# A nanobody against a Spirochaetaceae dinitrogenase iron-molybdenum cofactor biosynthesis domain-containing protein

Target sequence: MIIGIPVKEKGADPLIDERFGRCNYFCIIDDKEQITFLENSAKDQASGAGGQSVKLLADEDVDTIISPHIGPKAMDAIKLLNINVFSLGDSITVTQALKNIKAGKLELVDSEKKGLKRV

Starting nanobody (VHH) sequence: QVQLQESGGGLVQAGESLRLSCAASGGTSSIQVMGWFRQAPGKEREFVASIVLEINLKYAMDFVKGRFTISRDNSKNTLYLQMNSLKPEDTAVYYCAAADSTEYFDRKEYYDYWGQGTQVTVSS

Predicted structure:
Amino acid sequence: MIIGIPVKEKGADPLIDERFGRCNYFCIIDDKEQITFLENSAKDQASGAGGQSVKLLADEDVDTIISPHIGPKAMDAIKLLNINVFSLGDSITVTQALKNIKAGKLELVDSEKKGLKRV
Amino acid sequence: QVQLQESGGGLVQAGESLRLSCAASGGTSSIQVMGWFRQAPGKEREFVASIVLEINLKYAMDFVKGRFTISRDNSKNTLYLQMNSLKPEDTAVYYCAAADSTEYFDRKEYYDYWGQGTQVTVSS
């Protein structure tokens, strides 16, 4: 599981940014539980920042996103790329979000239904 | 009382490796983070790397990425720093530290317990 989280700044335990497509950085936690940061080059686009942000994360092999809000265009890209999205719940920092996902306390937004996807 | 004891420092040539160890003892059940700091002569103590113990989350400064690896014993009482490709600029006293909180675990002010330090000297 390689996790991407929108954050306000680089650091050890950064604050999560409410703006998925407009955040300054993505915090990436790799399969060895190591933190790296990706600068969000899409943040200043006139439009489509959310969808482009998803592509940037997918290029880093991110398969899981934790974010407070993701717009419908970003969700379309997420669905096409088979990325899982978890809602943030009460978390405000990266460490809090990671503890909560490991504890099963975060809600999966977009794929746990068995069978065919609707419409 | 939490006590931290570093070992494994010494004198090495540039390009060589050292492994630092830190044994934690006492009332260690409150510890949430363990990490390494270093202080070169005339400089402030600076963050190197840490582990958030519950989730095994690792963070290291850019200047050591790819060269230093932080890890811990399965018993959770011993922290390690594997230092590869050592440079003269890595010469410092290395301190083990631990914190009861995960807040700002790259900042020395948020660490509650400190070892005495171990000297690492890298000659050219």

## The site

The site on the target combined a helix (Thr95, Leu98, Lys99, Lys102), strand residues (Ile29, Glu33 to Phe37) and a loop (Lys10 to Asp13). Numbering is sequential along each chain and follows no antibody scheme.

In the starting binder, CDR2 reached all three parts. Its Glu54 and Ile55 met the helix, Leu57 lay between helix and strands, Lys58 paired backbone to backbone with target Glu33 and Ile35, and Tyr59 spanned strand and loop. From CDR3, Thr102 touched the helix, while Phe105 and Asp106 met the loop.

All structures and binding changes were computed, and none was measured in the lab. Each variant was made from the best design up to that point, called the parent sequence.

## CDR2 and CDR3 across the site

The affinity of the variant with Glu54→Asp and Ala99→Met was estimated to be higher than that of the starting sequence. Asp54 kept the salt bridge and packing that Glu54 had made with target Lys99, using a side chain one carbon shorter. Binder position 99, in CDR3, had no lasting contact with the target as either Ala or Met. A shorter acid may hold the ion pair with less freedom to move, but the contacts did not explain the gain, and neither edit was tested alone. Both were carried forward.

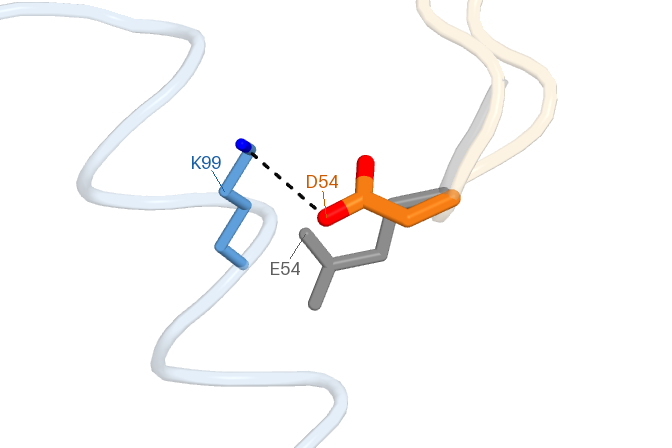
Glu54→Asp beside target Lys99, with the old side chain in gray, the new one in orange and the target in blue. Dashes in these pictures mark polar contacts in a single prediction; the text goes by what most predictions agree on, which may be fewer bonds.

As a result of Ile55→Ser and Glu103→Thr, much of the predicted affinity was lost. Ile55 had rested against target Leu98, Lys99 and Lys102, whereas Ser55 met Thr95 in a shifted pose. Binder position 103 went from grazing target Asp13 to grazing Lys10, Gly11 and Ala12. Other binder residues gained contacts with that loop, but Tyr59 lost its own. Serine was probably a poor substitute for a hydrophobic group on the helix, though the two edits could not be separated. Neither was kept.

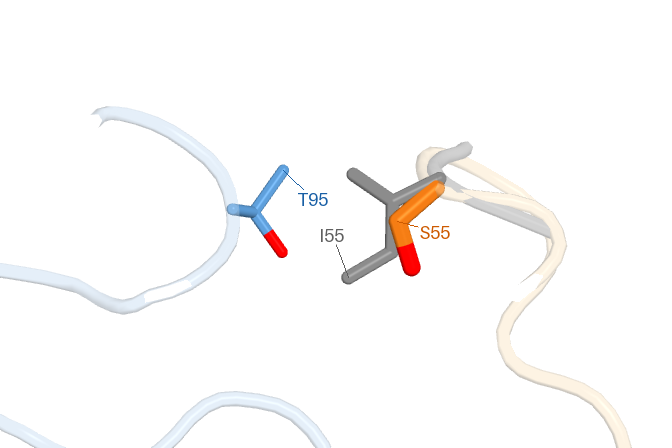
Ile55→Ser near target Thr95, with the old binder laid onto the new pose.

Judged against the parent sequence, the variant with Asp54→Ser, Leu57→Phe, Tyr59→Arg and Thr102→Ser had a far looser predicted hold and was dropped. The edits removed the acid facing target Lys99, enlarged the residue against Ile29, Ile35 and Leu98, put a charge where a ring had met Phe37, and trimmed the side chain on Thr95. The complex could not be modelled reliably, so the new contacts were unknown.

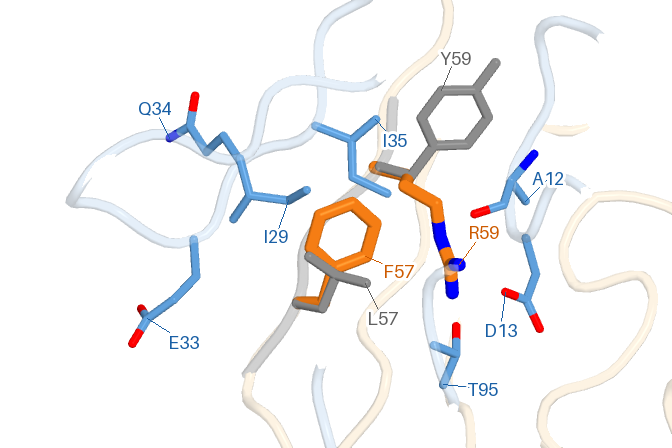
Tyr59→Arg and Leu57→Phe laid onto the earlier pose, near target Ala12, Ile29, Ile35 and Thr95.

For the variant with Ile55→Lys, Tyr59→Asn, Tyr104→Arg and Phe105→Tyr, the computed strength of binding shrank sharply. No dependable pose emerged, and the parent sequence stood. Lys55 would have brought a positive charge close to target Lys99 and Lys102, and Asn59 could hardly have covered the surface that tyrosine had. Either may have contributed, as may the two CDR3 edits near target Asp13.

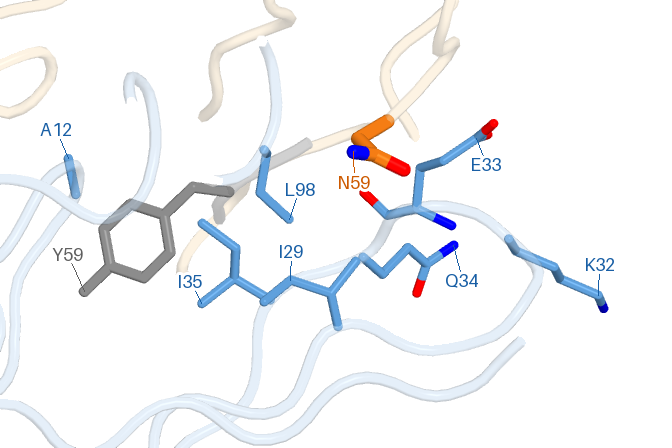
Tyr59→Asn laid onto the earlier pose, with target residues including Ala12, Gln34 and Ile35.

With Asp106→Arg alone, predicted binding went down steeply, and the edit was discarded. Asp106 had sat against target Ala12 and hydrogen-bonded to its backbone, while the arginine variant could not be placed with confidence. A short carboxylate can accept a hydrogen bond from a backbone amide. Arginine is a much longer donor, so it probably could not fill that role.

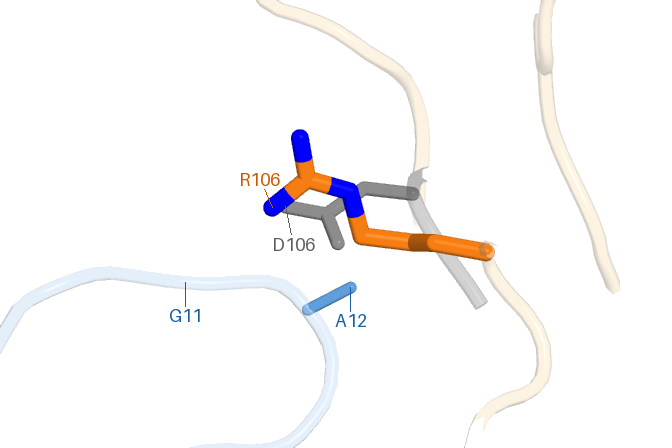
Asp106→Arg beside target Gly11 and Ala12.

Here Asp54→Tyr, Ile55→Asn, Leu57→Gln and Tyr59→Leu greatly lowered predicted binding and were not retained. The binder's position became uncertain. Amides replaced the two aliphatic side chains that had shared target Leu98, the partner of target Lys99 lost its charge, and binder position 59 lost its ring. Burying polar groups against hydrocarbon is costly, which could account for part of the loss.

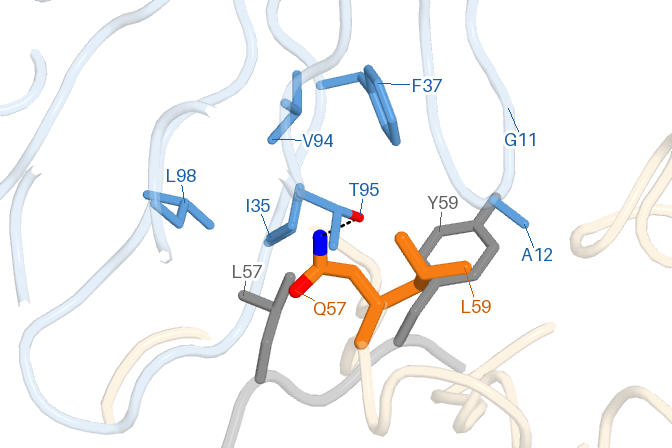
Leu57→Gln and Tyr59→Leu among target residues including Ala12, Ile35, Phe37 and Leu98.

## The strand edge and its neighbours

The affinity of the variant with Asn56→Ser and Leu57→Tyr was estimated to be lower than that of the parent sequence, which stayed in place. Ser56 touched target Glu33 without the hydrogen bond that Asn56 had made. Tyr57 kept target Ile35 and Leu98, left Ile29, reached Val94 and Thr95, and hydrogen-bonded to the Ala12 backbone. Meanwhile, binder Lys58 lost its hydrogen bonds to the backbone of target Lys32 and Ile35. The larger ring may have gained its contacts at the expense of the strand pairing.

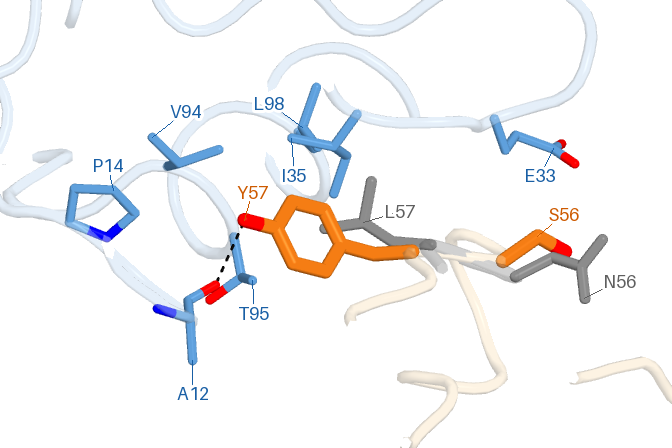
Leu57→Tyr and Asn56→Ser with target residues including Ala12, Glu33, Ile35 and Leu98.

As a result of Asp54→Tyr and Phe105→Leu, a great deal of predicted affinity was lost, and both edits were set aside. One removed the salt bridge to target Lys99, and the other removed the ring lying on target Ala12 and Asp13. Weakening both helix and loop contacts was a plausible cause, but there was no trustworthy structure to confirm it.

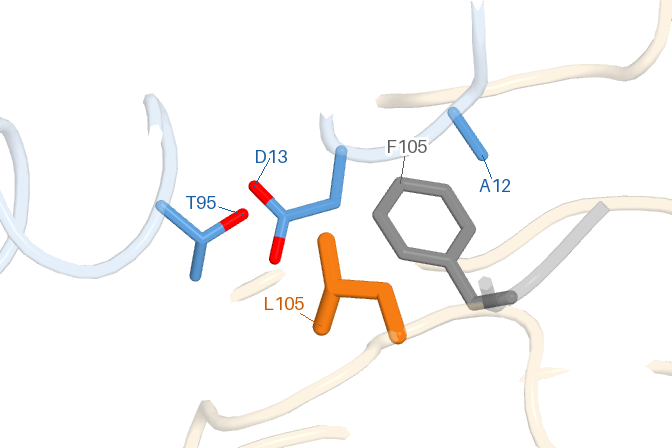
Phe105→Leu near target Ala12, Asp13 and Thr95.

Judged against the parent sequence, the variant with Val52→Thr, Ile55→Glu, Asn56→Phe and Tyr59→Leu had a much looser modelled hold and no well-defined pose. Val52 had only brushed the helix, but Ile55 had leaned on it, Asn56 had hydrogen-bonded to target Glu33, and Tyr59 had covered target Gly11, Ala12, Ile35 and Phe37. Any attraction between Glu55 and the helix lysines was apparently too little to offset the combined changes. The variant went no further.

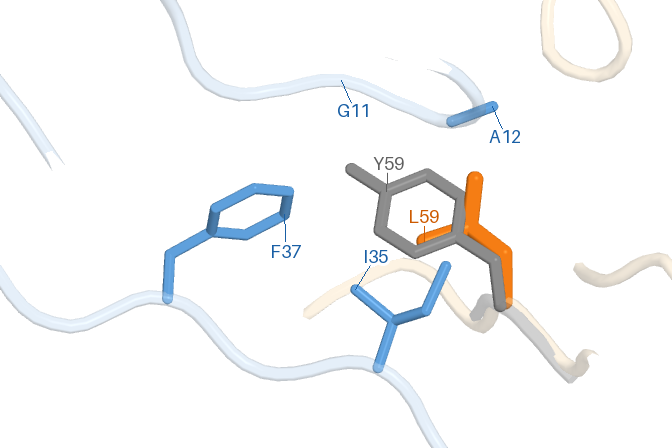
Tyr59→Leu laid onto the earlier pose, with target Gly11, Ala12, Ile35 and Phe37.

## CDR3 between loop and helix

For the Phe105→Trp variant, the predicted strength of binding grew. Trp105 kept the contacts with target Ala12 and Asp13, extended to Ile35 and hydrogen-bonded to Thr95. An indole offers more surface than a phenyl ring and adds an NH donor, which likely let one residue link loop, strand and helix. The gain came even though binder Gln32 lost a hydrogen bond to target Lys99 and binder Ile55 lost contact with target Leu98. Trp105 joined the parent sequence.

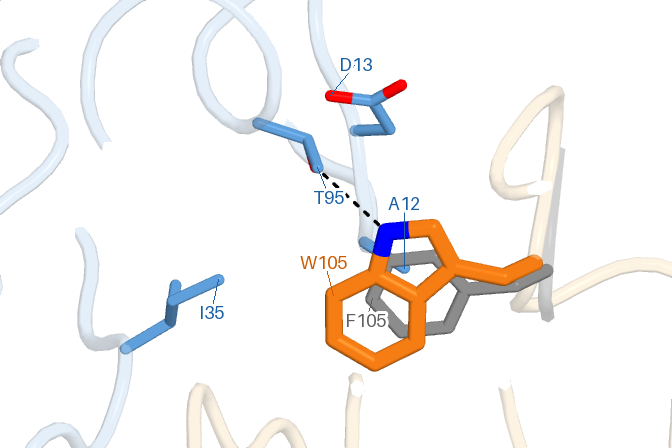
Phe105→Trp with target Ala12, Asp13, Ile35 and Thr95.

With Thr102→Val, predicted binding stayed about where it was. Valine, which has a methyl in place of threonine's hydroxyl, still met target Thr95 and also reached Lys99. The hydroxyl therefore seemed dispensable, and the added contact brought no clear benefit. The parent sequence kept Thr102.

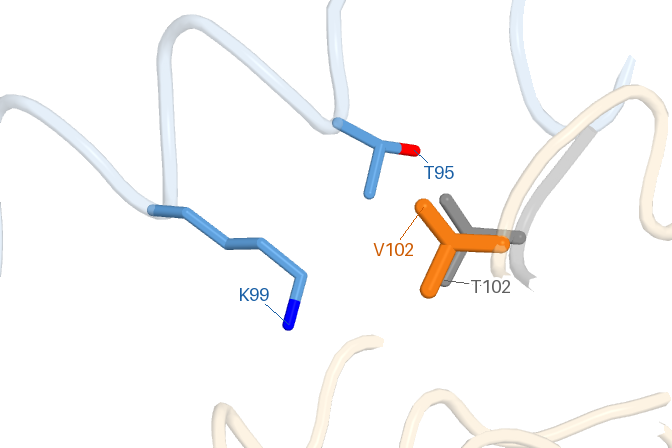
Thr102→Val beside target Thr95 and Lys99.

## The helix face and its surroundings

Here Asp54→Lys lowered predicted binding severely and was rejected. The salt bridge from Asp54 to target Lys99 could no longer form, and the variant had no reliable placement. In the earlier pose, two positive charges would have faced each other, so this single edit supported a preference for an acid at binder position 54.

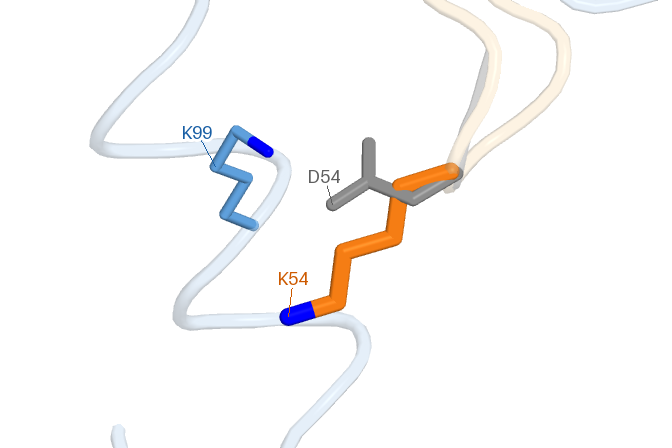
Asp54→Lys laid onto the earlier pose, beside target Lys99.

The affinity of the variant with Asp54→Phe, Asn56→Asp, Glu103→Gly and Asp106→Gly was estimated to be far below that of the parent sequence. Its binding geometry was unresolved, and it was not kept. The side chains that had bonded to target Lys99 and Ala12 were gone, and Asp56 would have set an acid beside target Glu33. Two glycines may also have made CDR3 more flexible.

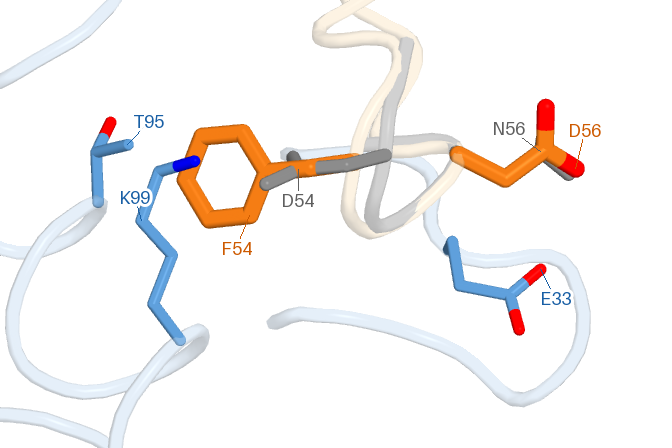
Asp54→Phe and Asn56→Asp laid onto the earlier pose, with target Glu33, Thr95 and Lys99.

As a result of Leu57→Lys and Trp105→Tyr, computed affinity fell a long way, leaving the parent sequence unchanged. No convincing complex was obtained. Lys57 would have carried a charge into the patch of target Ile29, Ile35 and Leu98, and the smaller Tyr105 may not have matched tryptophan's reach from loop to helix.

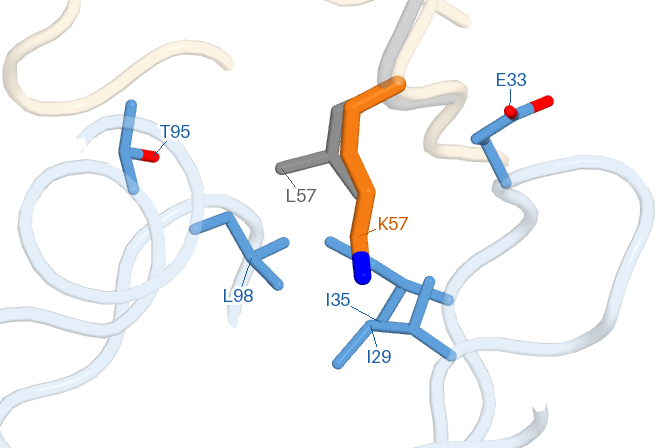
Leu57→Lys laid onto the earlier pose, near target Ile29, Glu33, Ile35, Thr95 and Leu98.

Judged against the parent sequence, the variant with Gln32→Glu, Val33→Ala, Tyr111→Phe and Asp112→Glu had a firmer predicted hold. In CDR1, Gln32 had only grazed target Lys99, whereas Glu32 formed a salt bridge with it alongside binder Asp54. Binder Ile55 also regained target Leu98. The other three positions made no persistent target contact before or after. The added ion pair was the most direct explanation, although the other edits might have helped by shaping the binder's loops. All four were carried forward.

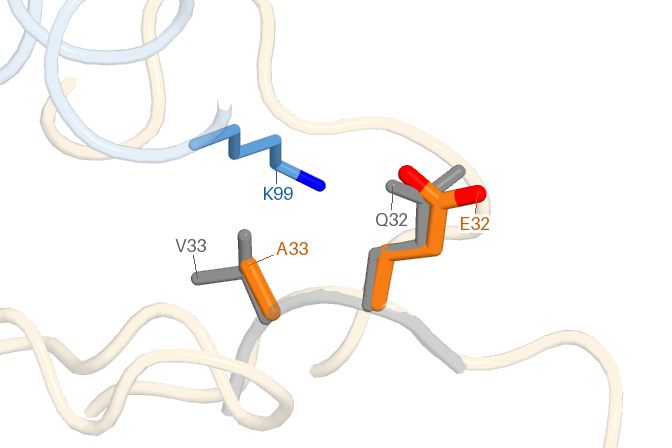
Gln32→Glu and Val33→Ala, shown with target Lys99.

## The hydrophobic surface under CDR2

For the variant with Ile55→Leu, Leu57→Ala, Tyr59→Trp and Tyr104→Phe, the expected strength of binding shrank greatly. Leu55 and Trp59 kept their predecessors' partners, and Phe104 remained marginal at target Asp13. Ala57, however, lost target Ile29 and only skimmed Glu33, Ile35 and Leu98. Binder Asp54 also lost its salt bridge, although it and Asn56 gained hydrogen bonds. An underfilled hydrophobic patch was a likely contributor, but it was not isolated. None of the edits was kept.

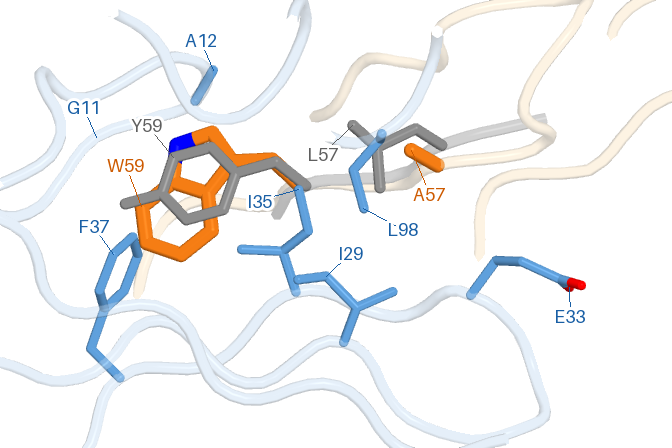
Tyr59→Trp and Leu57→Ala with target residues including Ala12, Ile29, Ile35, Phe37 and Leu98.

With Ile55→Tyr and Tyr59→Val, predicted binding went down heavily, and the pair was discarded. The pose was too uncertain to assign contacts. Tyrosine may have been too bulky where Ile55 had met target Leu98, Lys99 and Lys102, and Val59 too short to span the target's loop and strand.

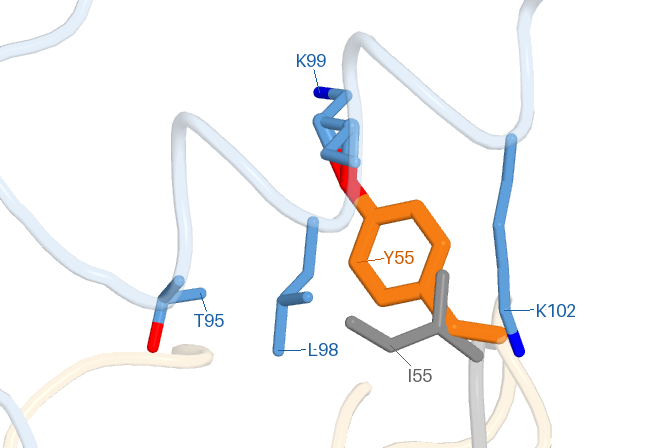
Ile55→Tyr near target Thr95, Leu98, Lys99 and Lys102.

Here Leu57→Arg, on its own, greatly lowered predicted binding and was not adopted. Leucine had nestled against target Ile29, Ile35 and Leu98, while the arginine variant found no credible fit. Those side chains offer a charged group nothing in return for shedding water. Together with the earlier variants at this position, the result suggested a need for a nonpolar residue of about leucine's size.

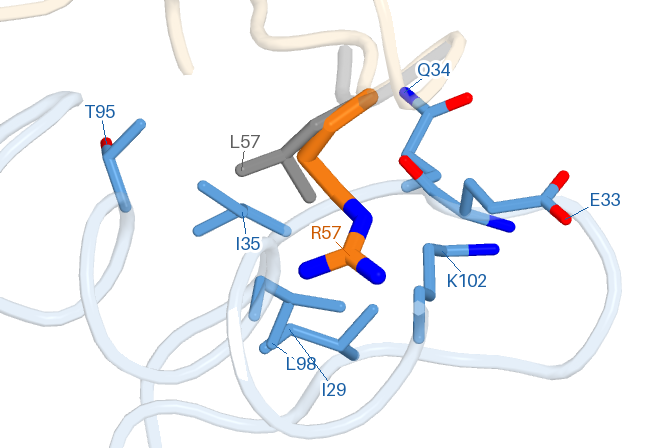
Leu57→Arg laid onto the earlier pose, with target residues including Ile29, Ile35 and Leu98.

## What the target wants from a binder

The best design carried Gln32→Glu, Val33→Ala, Glu54→Asp, Ala99→Met, Phe105→Trp, Tyr111→Phe and Asp112→Glu. It was predicted to bind far better than the start, and its interface was modelled with confidence.

Final sequence: QVQLQESGGGLVQAGESLRLSCAASGGTSSIEAMGWFRQAPGKEREFVASIVLDINLKYAMDFVKGRFTISRDNSKNTLYLQMNSLKPEDTAVYYCAAMDSTEYWDRKEYFEYWGQGTQVTVSS

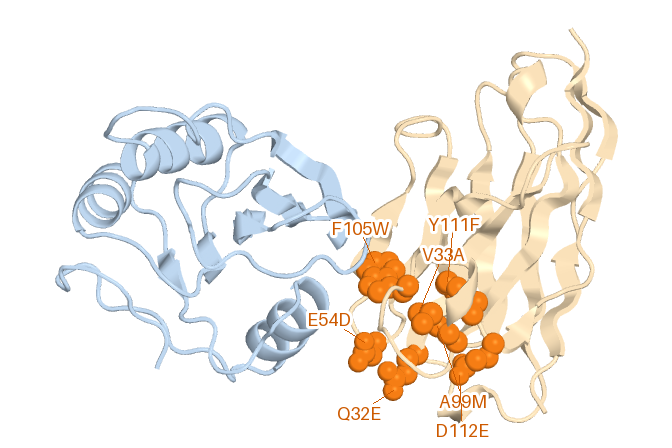
The whole final complex, with the target in pale blue, the binder in pale orange and the side chains that differ from the start as orange spheres.

The predictions favored a hydrophobic CDR2 centre, with Ile55 on the target helix, Leu57 against target Ile29, Ile35 and Leu98, and Tyr59 across loop and strand. The evidence was most direct for Leu57, since positions 55 and 59 were never edited alone. Binder Lys58 was never edited, but its backbone pairing with the target strand appeared worth preserving.

Around that centre, they favored acids at binder positions 54 and probably 32 facing target Lys99, tryptophan at 105 between loop and helix, and aspartate at 106 on the backbone of target Ala12. Binder position 102 accepted either threonine or valine. The clearest thing to avoid was positive charge at 54, 57 or 106. Variants that made position 57 smaller, polar or aromatic also fared worse in the predictions, as did those that replaced Ile55 or Tyr59, though always alongside other edits.